Scientist: The target is archaeal DNA-directed RNA polymerase subunit Rpo4, with this sequence: MAKYLTLAEVKDILREENEKRDLNSLQKSALAHAEEFAKLSAEDSRKLVEELMQLDFVDERHAVKIADILPIHPDQVRVLYTKEKIVLPPEDIKKILDIVAKYI

The starting design is an 89-residue minibinder: MSAKEILFNVLRHIIDILYRLISELKDSKNKEEREFYKYFREQVVDKLEESLEKAEESDDDEEIEKLFKLVQKGKKKLKKRLKKFKKKR

Structure prediction before any mutation:
């Protein structure tokens, strides 16, 4: 099982659980957030993660962040790497944006 | 997948969304927007990120619930402020 889930995957998991039994307060909050922000199907979001991870400089953690954010500008990609203090070269940022563009 | 892992994934995403949303204000031509960016990033979002890292290291369910409430409050505050900036533009 993947250590990191996309928000679309979280949405599907919580919707499926809610069909079986009532969600608790925290699960309801998590589902509400996932419903508001998940843009892709769970299937497409996972495909995007897997495609991003074909890039040897993108780990799963960042691939999931990218799939949940769907950046369209270089600055949006850079923000995702600021905490790690990694400066991606422009060509790597372009590779990420080109992949994401297939799913928008 | 445990309930905690699901909650951590959602918390992580909310914090990432907050960073993305305020980053649009970083280089705004409007000084008030740039000042809000610095304030919100330093006083809210960076602190939430630190709290998430600590919560991931602990097994304390109450810390996770507390963090979830703080993150949702920050999300609401940011959405409200962004609406005000859009009206002034």
């Amino acid at each position: 099982m993947a250590k990191y889930l996309t928000l679309a995957e979280v949405k599907d998991i919580l919707r499926e659980e809610n069909e079986k039994r009532d969600l608790n307060s925290l699960q309801k909050s998590a589902l509400a957030h996932a419903e508001e922000f998940a843009k892709l199907s769970a299937e497409d979001s996972r495909k995007l993660v897997e495609e991003l991870m074909q890039l040897d400089f993108v780990d799963e953690r960042h691939a999931v962040k990218i799939a949940d954010i769907l950046p369209i500008h270089p600055d949006q990609v850079r923000v995702l790497y600021t905490k790690e203090k990694i400066v991606l070269p422009p060509e790597d940022i372009k590779k990420i944006l080109d992949i994401v563009a297939k799913y928008i | 997948m445990s309930a905690k892992e699901i909650l951590f994934n959602v918390l992580r995403h909310i914090i990432d969304i907050l960073y993305r949303l305020i980053s649009e204000l970083k280089d705004s031509k409007n000084k008030e927007e740039r000042e809000f960016y610095k304030y919100f990033r330093e006083q809210v979002v960076d602190k939430l990120e630190e709290s998430l890292e600590k919560a991931e290291e602990s097994d304390d369910d109450e810390e996770i619930e507390k963090l979830f409430k703080l993150v949702q409050k920050g999300k609401k505050k940011l959405k409200k402020r962004l609406k005000k900036f859009k009206k002034k533009r």

Every structure and effect on binding here comes from computation, not experiment.

Is this a worse binder after V10M, D16I and K79S?

Colleague: Yes, it is predicted to bind far worse. Originally, binder V10 rests against target A30 and H33, binder D16 forms a salt bridge with target K65, and binder K79 has no consistent partner. The variant cannot be placed reliably on the target. A longer methionine may crowd the interface, but the three effects cannot be separated.

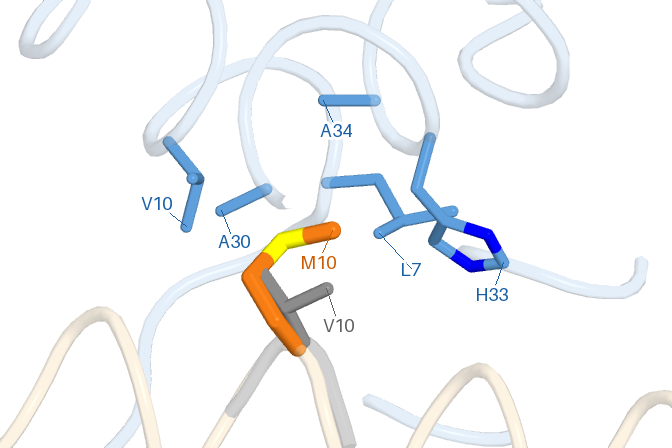
Binder V10M beside target L7, V10, A30, H33 and A34, with the old side chain gray, the new one orange and target residues blue. In every panel, a dashed line is a polar contact in that particular model; the description keeps to bonds found in a majority of the models.

Scientist: Assess whether the F68M variant is likely to gain or lose affinity.

Colleague: Likely neither; predicted affinity holds. F68, on the binder's third helix, lies against target L26, S29 and A30, whereas methionine only grazes S29. The binder shifts, gaining contacts with target L7, L26 and A30 and losing some with target Y4 and L5. That rearrangement may compensate for the missing ring. The starting design remains the running best.

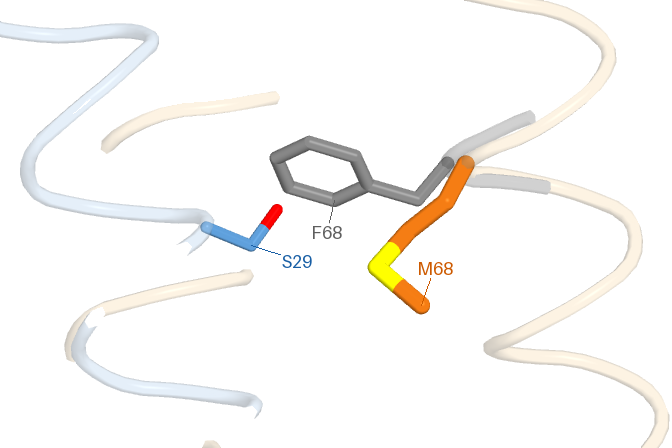
Binder F68M near target S29, with the old binder laid onto the new pose.

Scientist: How does I14Y look for binding?

Colleague: Unremarkable, with predicted binding about unchanged. Isoleucine and tyrosine both meet target H33 from the binder's first helix, so the larger ring finds no new partner. Binder S23 picks up target V79, without evident benefit.

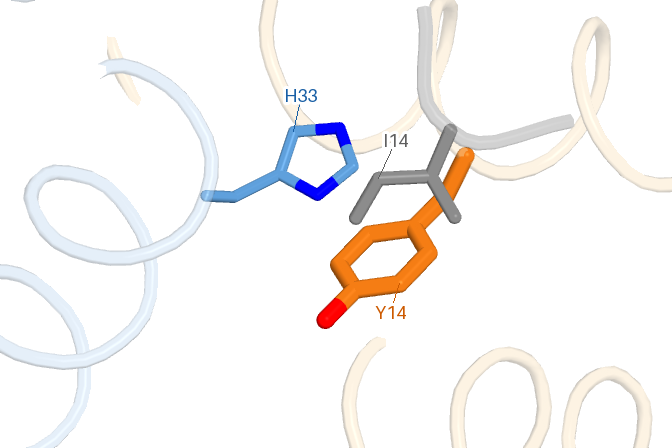
Binder I14Y beside target H33.

Scientist: Good or bad for binding: M1V?

Colleague: Good, according to the prediction. The binder's N-terminal methionine sits against target M1 and L5, while valine only brushes target K3 and L5. However, binder N9 gains a hydrogen bond to the backbone of target K3, so the shorter side chain may let this region settle more favorably. M1V is carried forward.

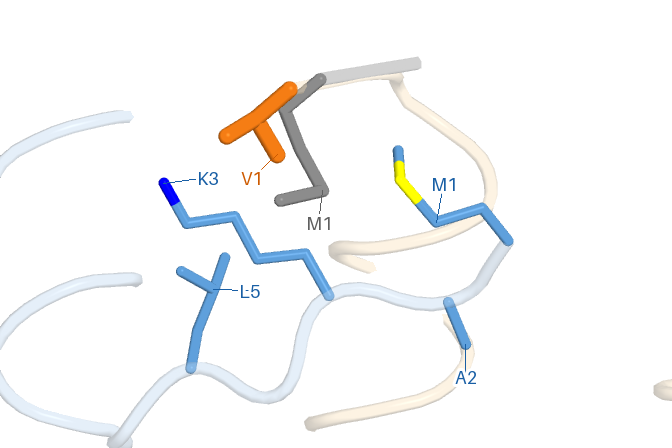
Binder M1V with target M1, A2, K3 and L5.

Scientist: Does I14A reduce the binder's affinity for the target?

Colleague: No, computed affinity seems steady. Alanine keeps only a light touch on target H33, where isoleucine makes fuller contact. Together with the tyrosine result, this suggests that size matters little here. The running best keeps I14.

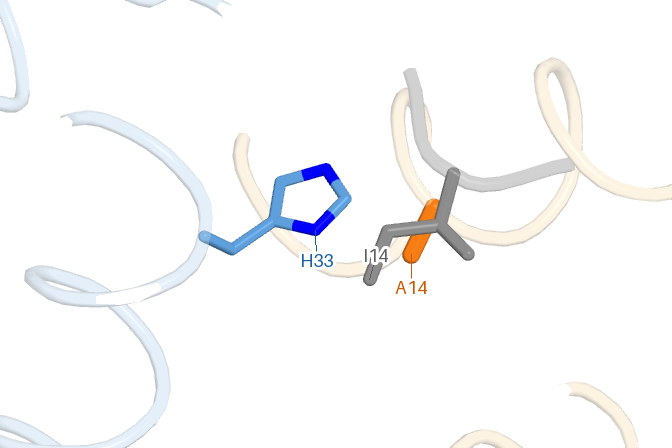
Binder I14A next to target H33.

Scientist: With I6W, H13Y and Y19V, is this a worse binder than the running best?

Colleague: Yes, modelled binding is far worse. All three lie on the binder's first helix. Beforehand, I6 contacts target L14, H13 nestles against target L7, F37 and D68 and hydrogen-bonds to target H33, and Y19 skims target V79. Afterwards, no dependable binding arrangement emerges. The larger rings may not fit, although no single substitution can be blamed.

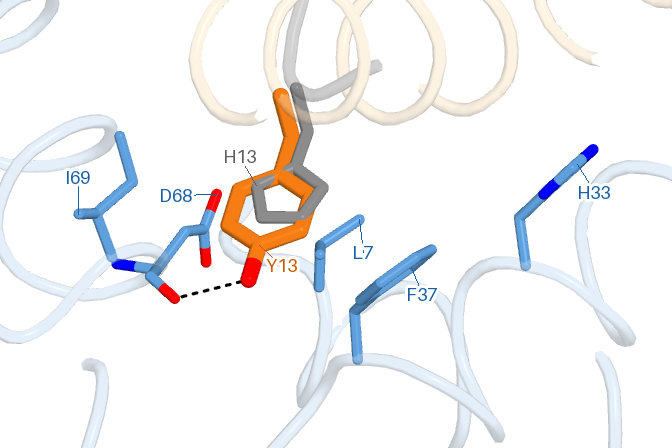
Binder H13Y among target L7, H33, F37, D68 and I69.

Scientist: Is the variant with S23D, E53N and K75Y likely to gain or lose affinity?

Colleague: Probably neither; affinity is expected to hold. Binder position 23 still touches target V79, while E53N, on the second helix, removes a salt bridge to target K83. On the third helix, K75Y keeps contact with target F37 but gives up a hydrogen bond to target H33 and a salt bridge to target E36. Those polar links may be dispensable, or their loss offset. None of these substitutions is kept.

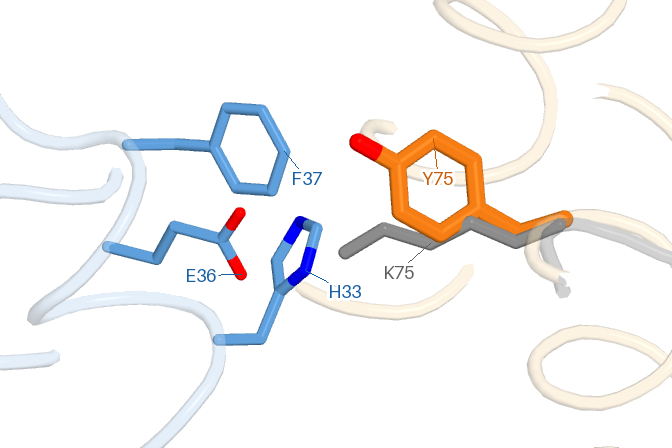
Binder K75Y with target H33, E36 and F37.

Scientist: How does N9T look for binding?

Colleague: Much the same, by prediction. N9, on the binder's first helix, hydrogen-bonds to the backbone of target K3 and L5 and leans on target Y4 and L5. Threonine loses those bonds and contacts target L5 and V10, while binder F68 leaves target A30. Nonpolar contact from threonine's methyl group may make up the difference. N9 stays.

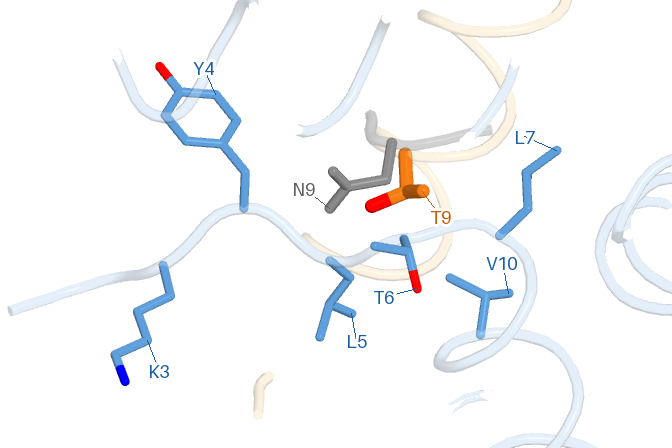
Binder N9T beside target K3 through L7 and V10.

Scientist: Good or bad for binding: N9W?

Colleague: Bad; predicted binding weakens. Tryptophan lies along target K3, Y4 and L5 without asparagine's backbone hydrogen bonds. Binder R12 also loses target Y4, and binder H13 loses its hydrogen bond to target H33. Since threonine is tolerated without the backbone bonds, disruption from the bulky ring is the likelier cause.

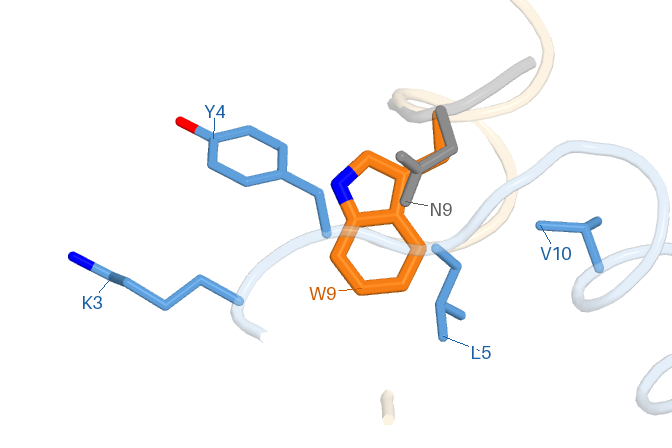
Binder N9W with target K3, Y4, L5 and V10.

Scientist: Do D16S, Q72L and K79R reduce affinity?

Colleague: No, predicted affinity increases. On the binder's first helix, D16 has a salt bridge to target K65 and touches target L80, whereas serine just grazes K65. On the third helix, position 72 still brushes target S29, and arginine preserves the salt bridge from position 79 to target E36. Binder I17 gains a hydrophobic contact with target I69, which may help, but no substitution can be credited alone. All three join M1V in the running best.

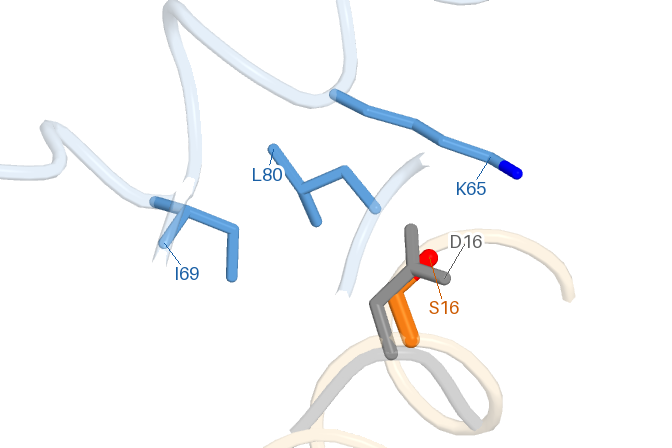
Binder D16S near target K65, I69 and L80.

Scientist: Is the binder worse after R12K than the running best?

Colleague: Yes, it is expected to bind worse. Both side chains reach target Y4 from the first helix, and lysine avoids arginine's closeness to the positively charged target R61. Yet binder N9 loses target Y4 and binder E49 loses its salt bridge to R61. Those losses may outweigh both the charge relief and a new contact between binder K69 and target L26.

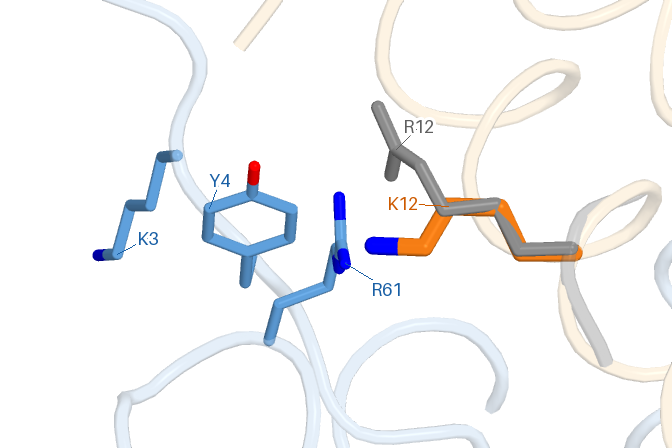
Binder R12K with target K3, Y4 and R61.

Scientist: Assess whether E49W is likely to gain or lose affinity.

Colleague: Likely to lose it, as modelled. E49, on the binder's second helix, pairs with target R61 and touches target K83. Tryptophan retains the K83 contact but cannot form the salt bridge, and binder Y19 settles against target V79. An acidic side chain probably suits this basic patch better.

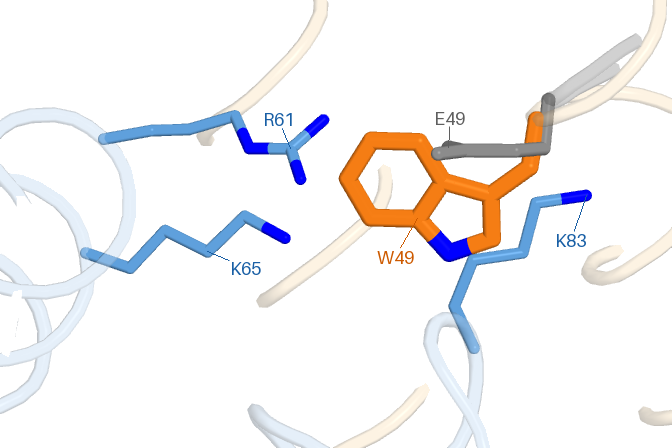
Binder E49W near target R61, K65 and K83.

Scientist: How does F68L look for binding?

Colleague: Poor; predicted binding deteriorates sharply. Phenylalanine spans target L26, S29 and A30, but leucine reaches only L26. New contacts form with target V79 and T82, and binder D27 approaches the similarly negative target D75. Methionine also loses local contacts and is tolerated, so ring loss alone is no explanation. Perhaps branched leucine does not allow the same compensating shift.

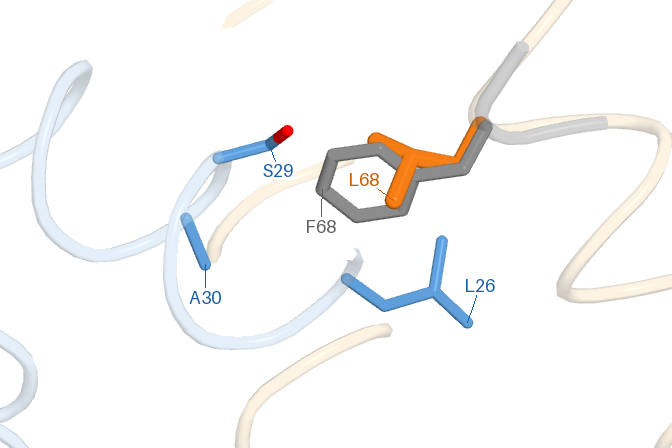
Binder F68L beside target L26, S29 and A30.

Scientist: Good or bad for binding: I6F?

Colleague: Bad, with a large predicted loss. Binder I6 fits against the hydrophobic target residues V10, I13 and L14. Phenylalanine keeps these and adds target L5, with further contacts appearing along the helix. But binder L7, V10 and H13 lose target L26, H33 and F37, respectively. The ring may wedge the first helix out of its preferred seat.

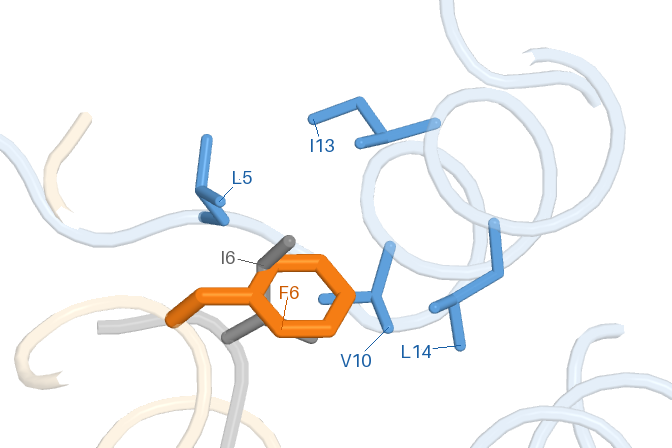
Binder I6F among target L5, V10, I13 and L14.

Scientist: Do V10E, R12I and E49L reduce affinity?

Colleague: Yes, computed affinity falls steeply. In the running best, binder V10 meets target A30 and H33, binder R12 meets target Y4, and binder E49 pairs with target R61. The variant has no trustworthy placement. Burying a charge at position 10 could be costly, but the other two positions have also proved sensitive on their own.

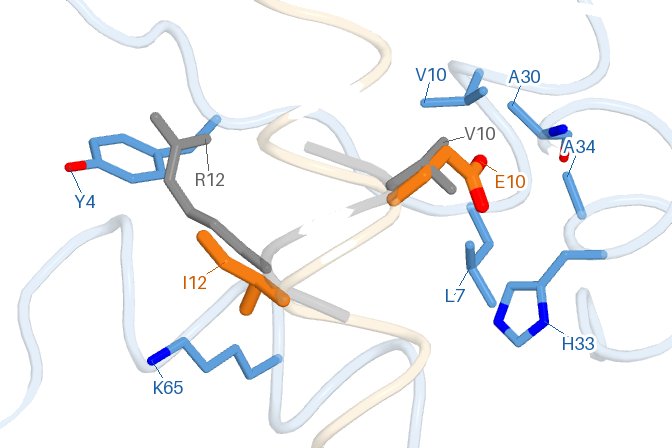
Binder V10E and R12I with target Y4, L7, V10, A30, H33, A34 and K65.

Scientist: Is the binder worse than the running best after V10I, E49Y and E53D?

Colleague: Yes, far worse in the prediction. These substitutions alter the valine facing target A30 and H33 and the glutamates that pair with target R61 and K83. The resulting complex is too uncertain to read contacts from. Even a little extra bulk at binder position 10 might clash, though losing the charge at 49 could also contribute.

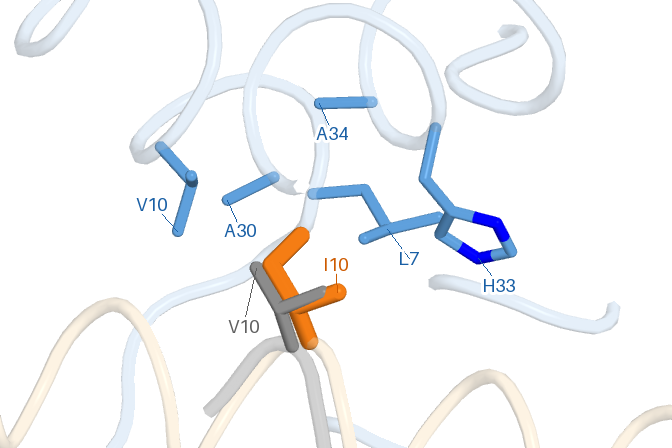
Binder V10I beside target L7, V10, A30, H33 and A34.

Scientist: Is V1Q likely to gain or lose affinity?

Colleague: Likely neither; modelled affinity holds. In the current running best, binder V1 touches target I13, and glutamine does the same. The chain end seems able to accommodate a polar side chain. Valine is retained.

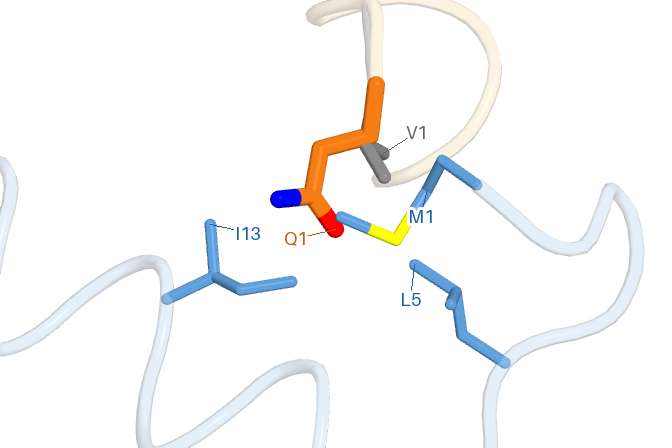
Binder V1Q with target M1, L5 and I13.

Scientist: How does Y37H look for binding?

Colleague: Unremarkable, with no real change expected. Neither tyrosine nor histidine makes lasting contact with the target from this spot on the binder's second helix, which probably explains the indifference. Y37 stays.

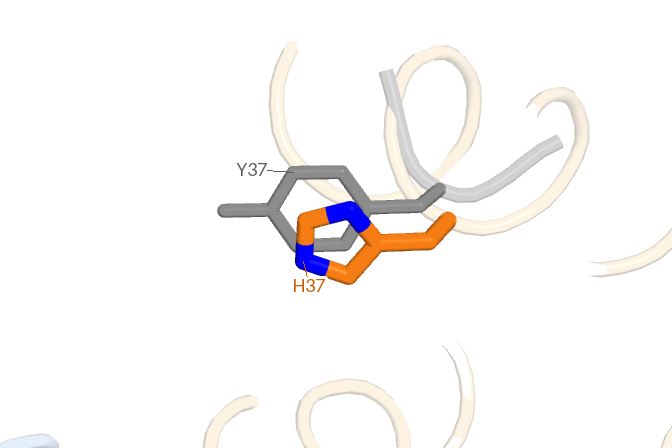
Binder Y37H, with no target residue close enough to be drawn.

Scientist: Good or bad for binding: S23L?

Colleague: Good, with a large predicted gain. Near the end of the binder's first helix, serine touches only target V79, while leucine reaches target D75, Q76 and V79. Binder S16 and Y19 also gain contact with target I69 and V79, respectively. The larger nonpolar side chain probably buries more surface, enough to outweigh binder D27 coming close to the acidic target D75. S23L is kept.

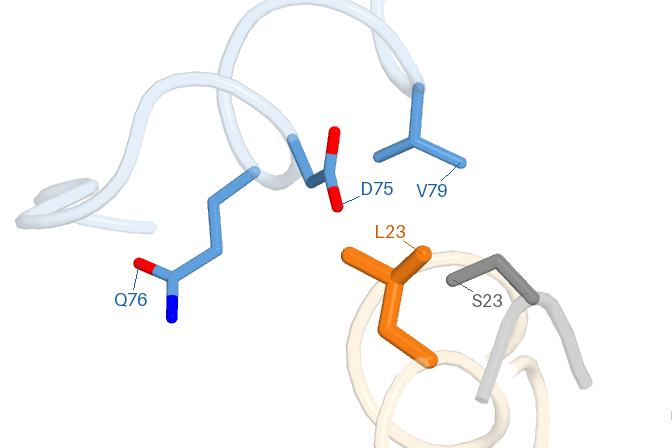
Binder S23L beside target D75, Q76 and V79.

Scientist: Which design is best overall?

Colleague: The one carrying M1V, D16S, S23L, Q72L and K79R. It is predicted to bind far better than the start, with a confidently modelled interface. Its sequence is: VSAKEILFNVLRHIISILYRLILELKDSKNKEEREFYKYFREQVVDKLEESLEKAEESDDDEEIEKLFKLVLKGKKKLRKRLKKFKKKR

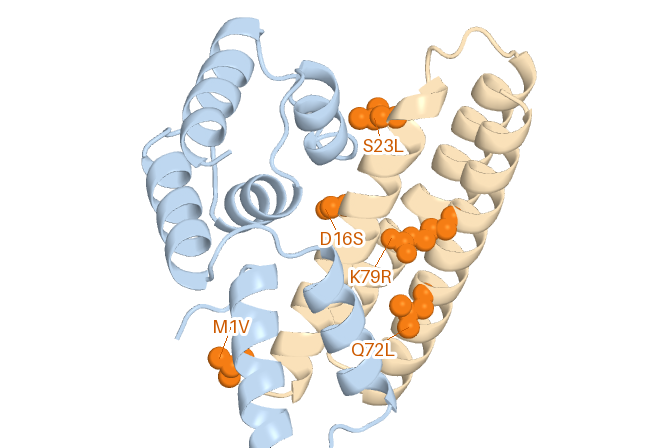
The final complex, with the target pale blue, the binder pale orange and side chains that differ from the start as orange spheres.

Scientist: What does this target want from a binder?

Colleague: The predictions favor a closely fitted first helix. Binder I6 and V10 supply modest hydrophobic side chains against target I13 and L14, and A30 and H33, respectively. Binder N9 hydrogen-bonds to the target's N-terminal backbone, though threonine is tolerated, and binder H13 bonds to target H33. Arginine is preferred to lysine at binder position 12. Farther along, binder I17 covers target F37 and I69, and leucine at 23, against target D75, Q76 and V79, gives the clearest single gain.

From the other helices, they favor binder F68 against target L26 and A30, with methionine tolerated, and glutamate at 49 near target R61 and K65, pairing with K65 in the final design. Binder S16, L72 and R79 are supported only as a group, while binder positions 14 and 37 appear permissive. At position 1, valine is preferred to methionine, and glutamine does about as well as valine.

The predictions argue against large aromatics at binder positions 6 and 9, leucine at 68, and replacing the acid at 49 with a bulky neutral residue. Changes to binder V10 or H13 also deserve caution, although the evidence there comes only from combined substitutions.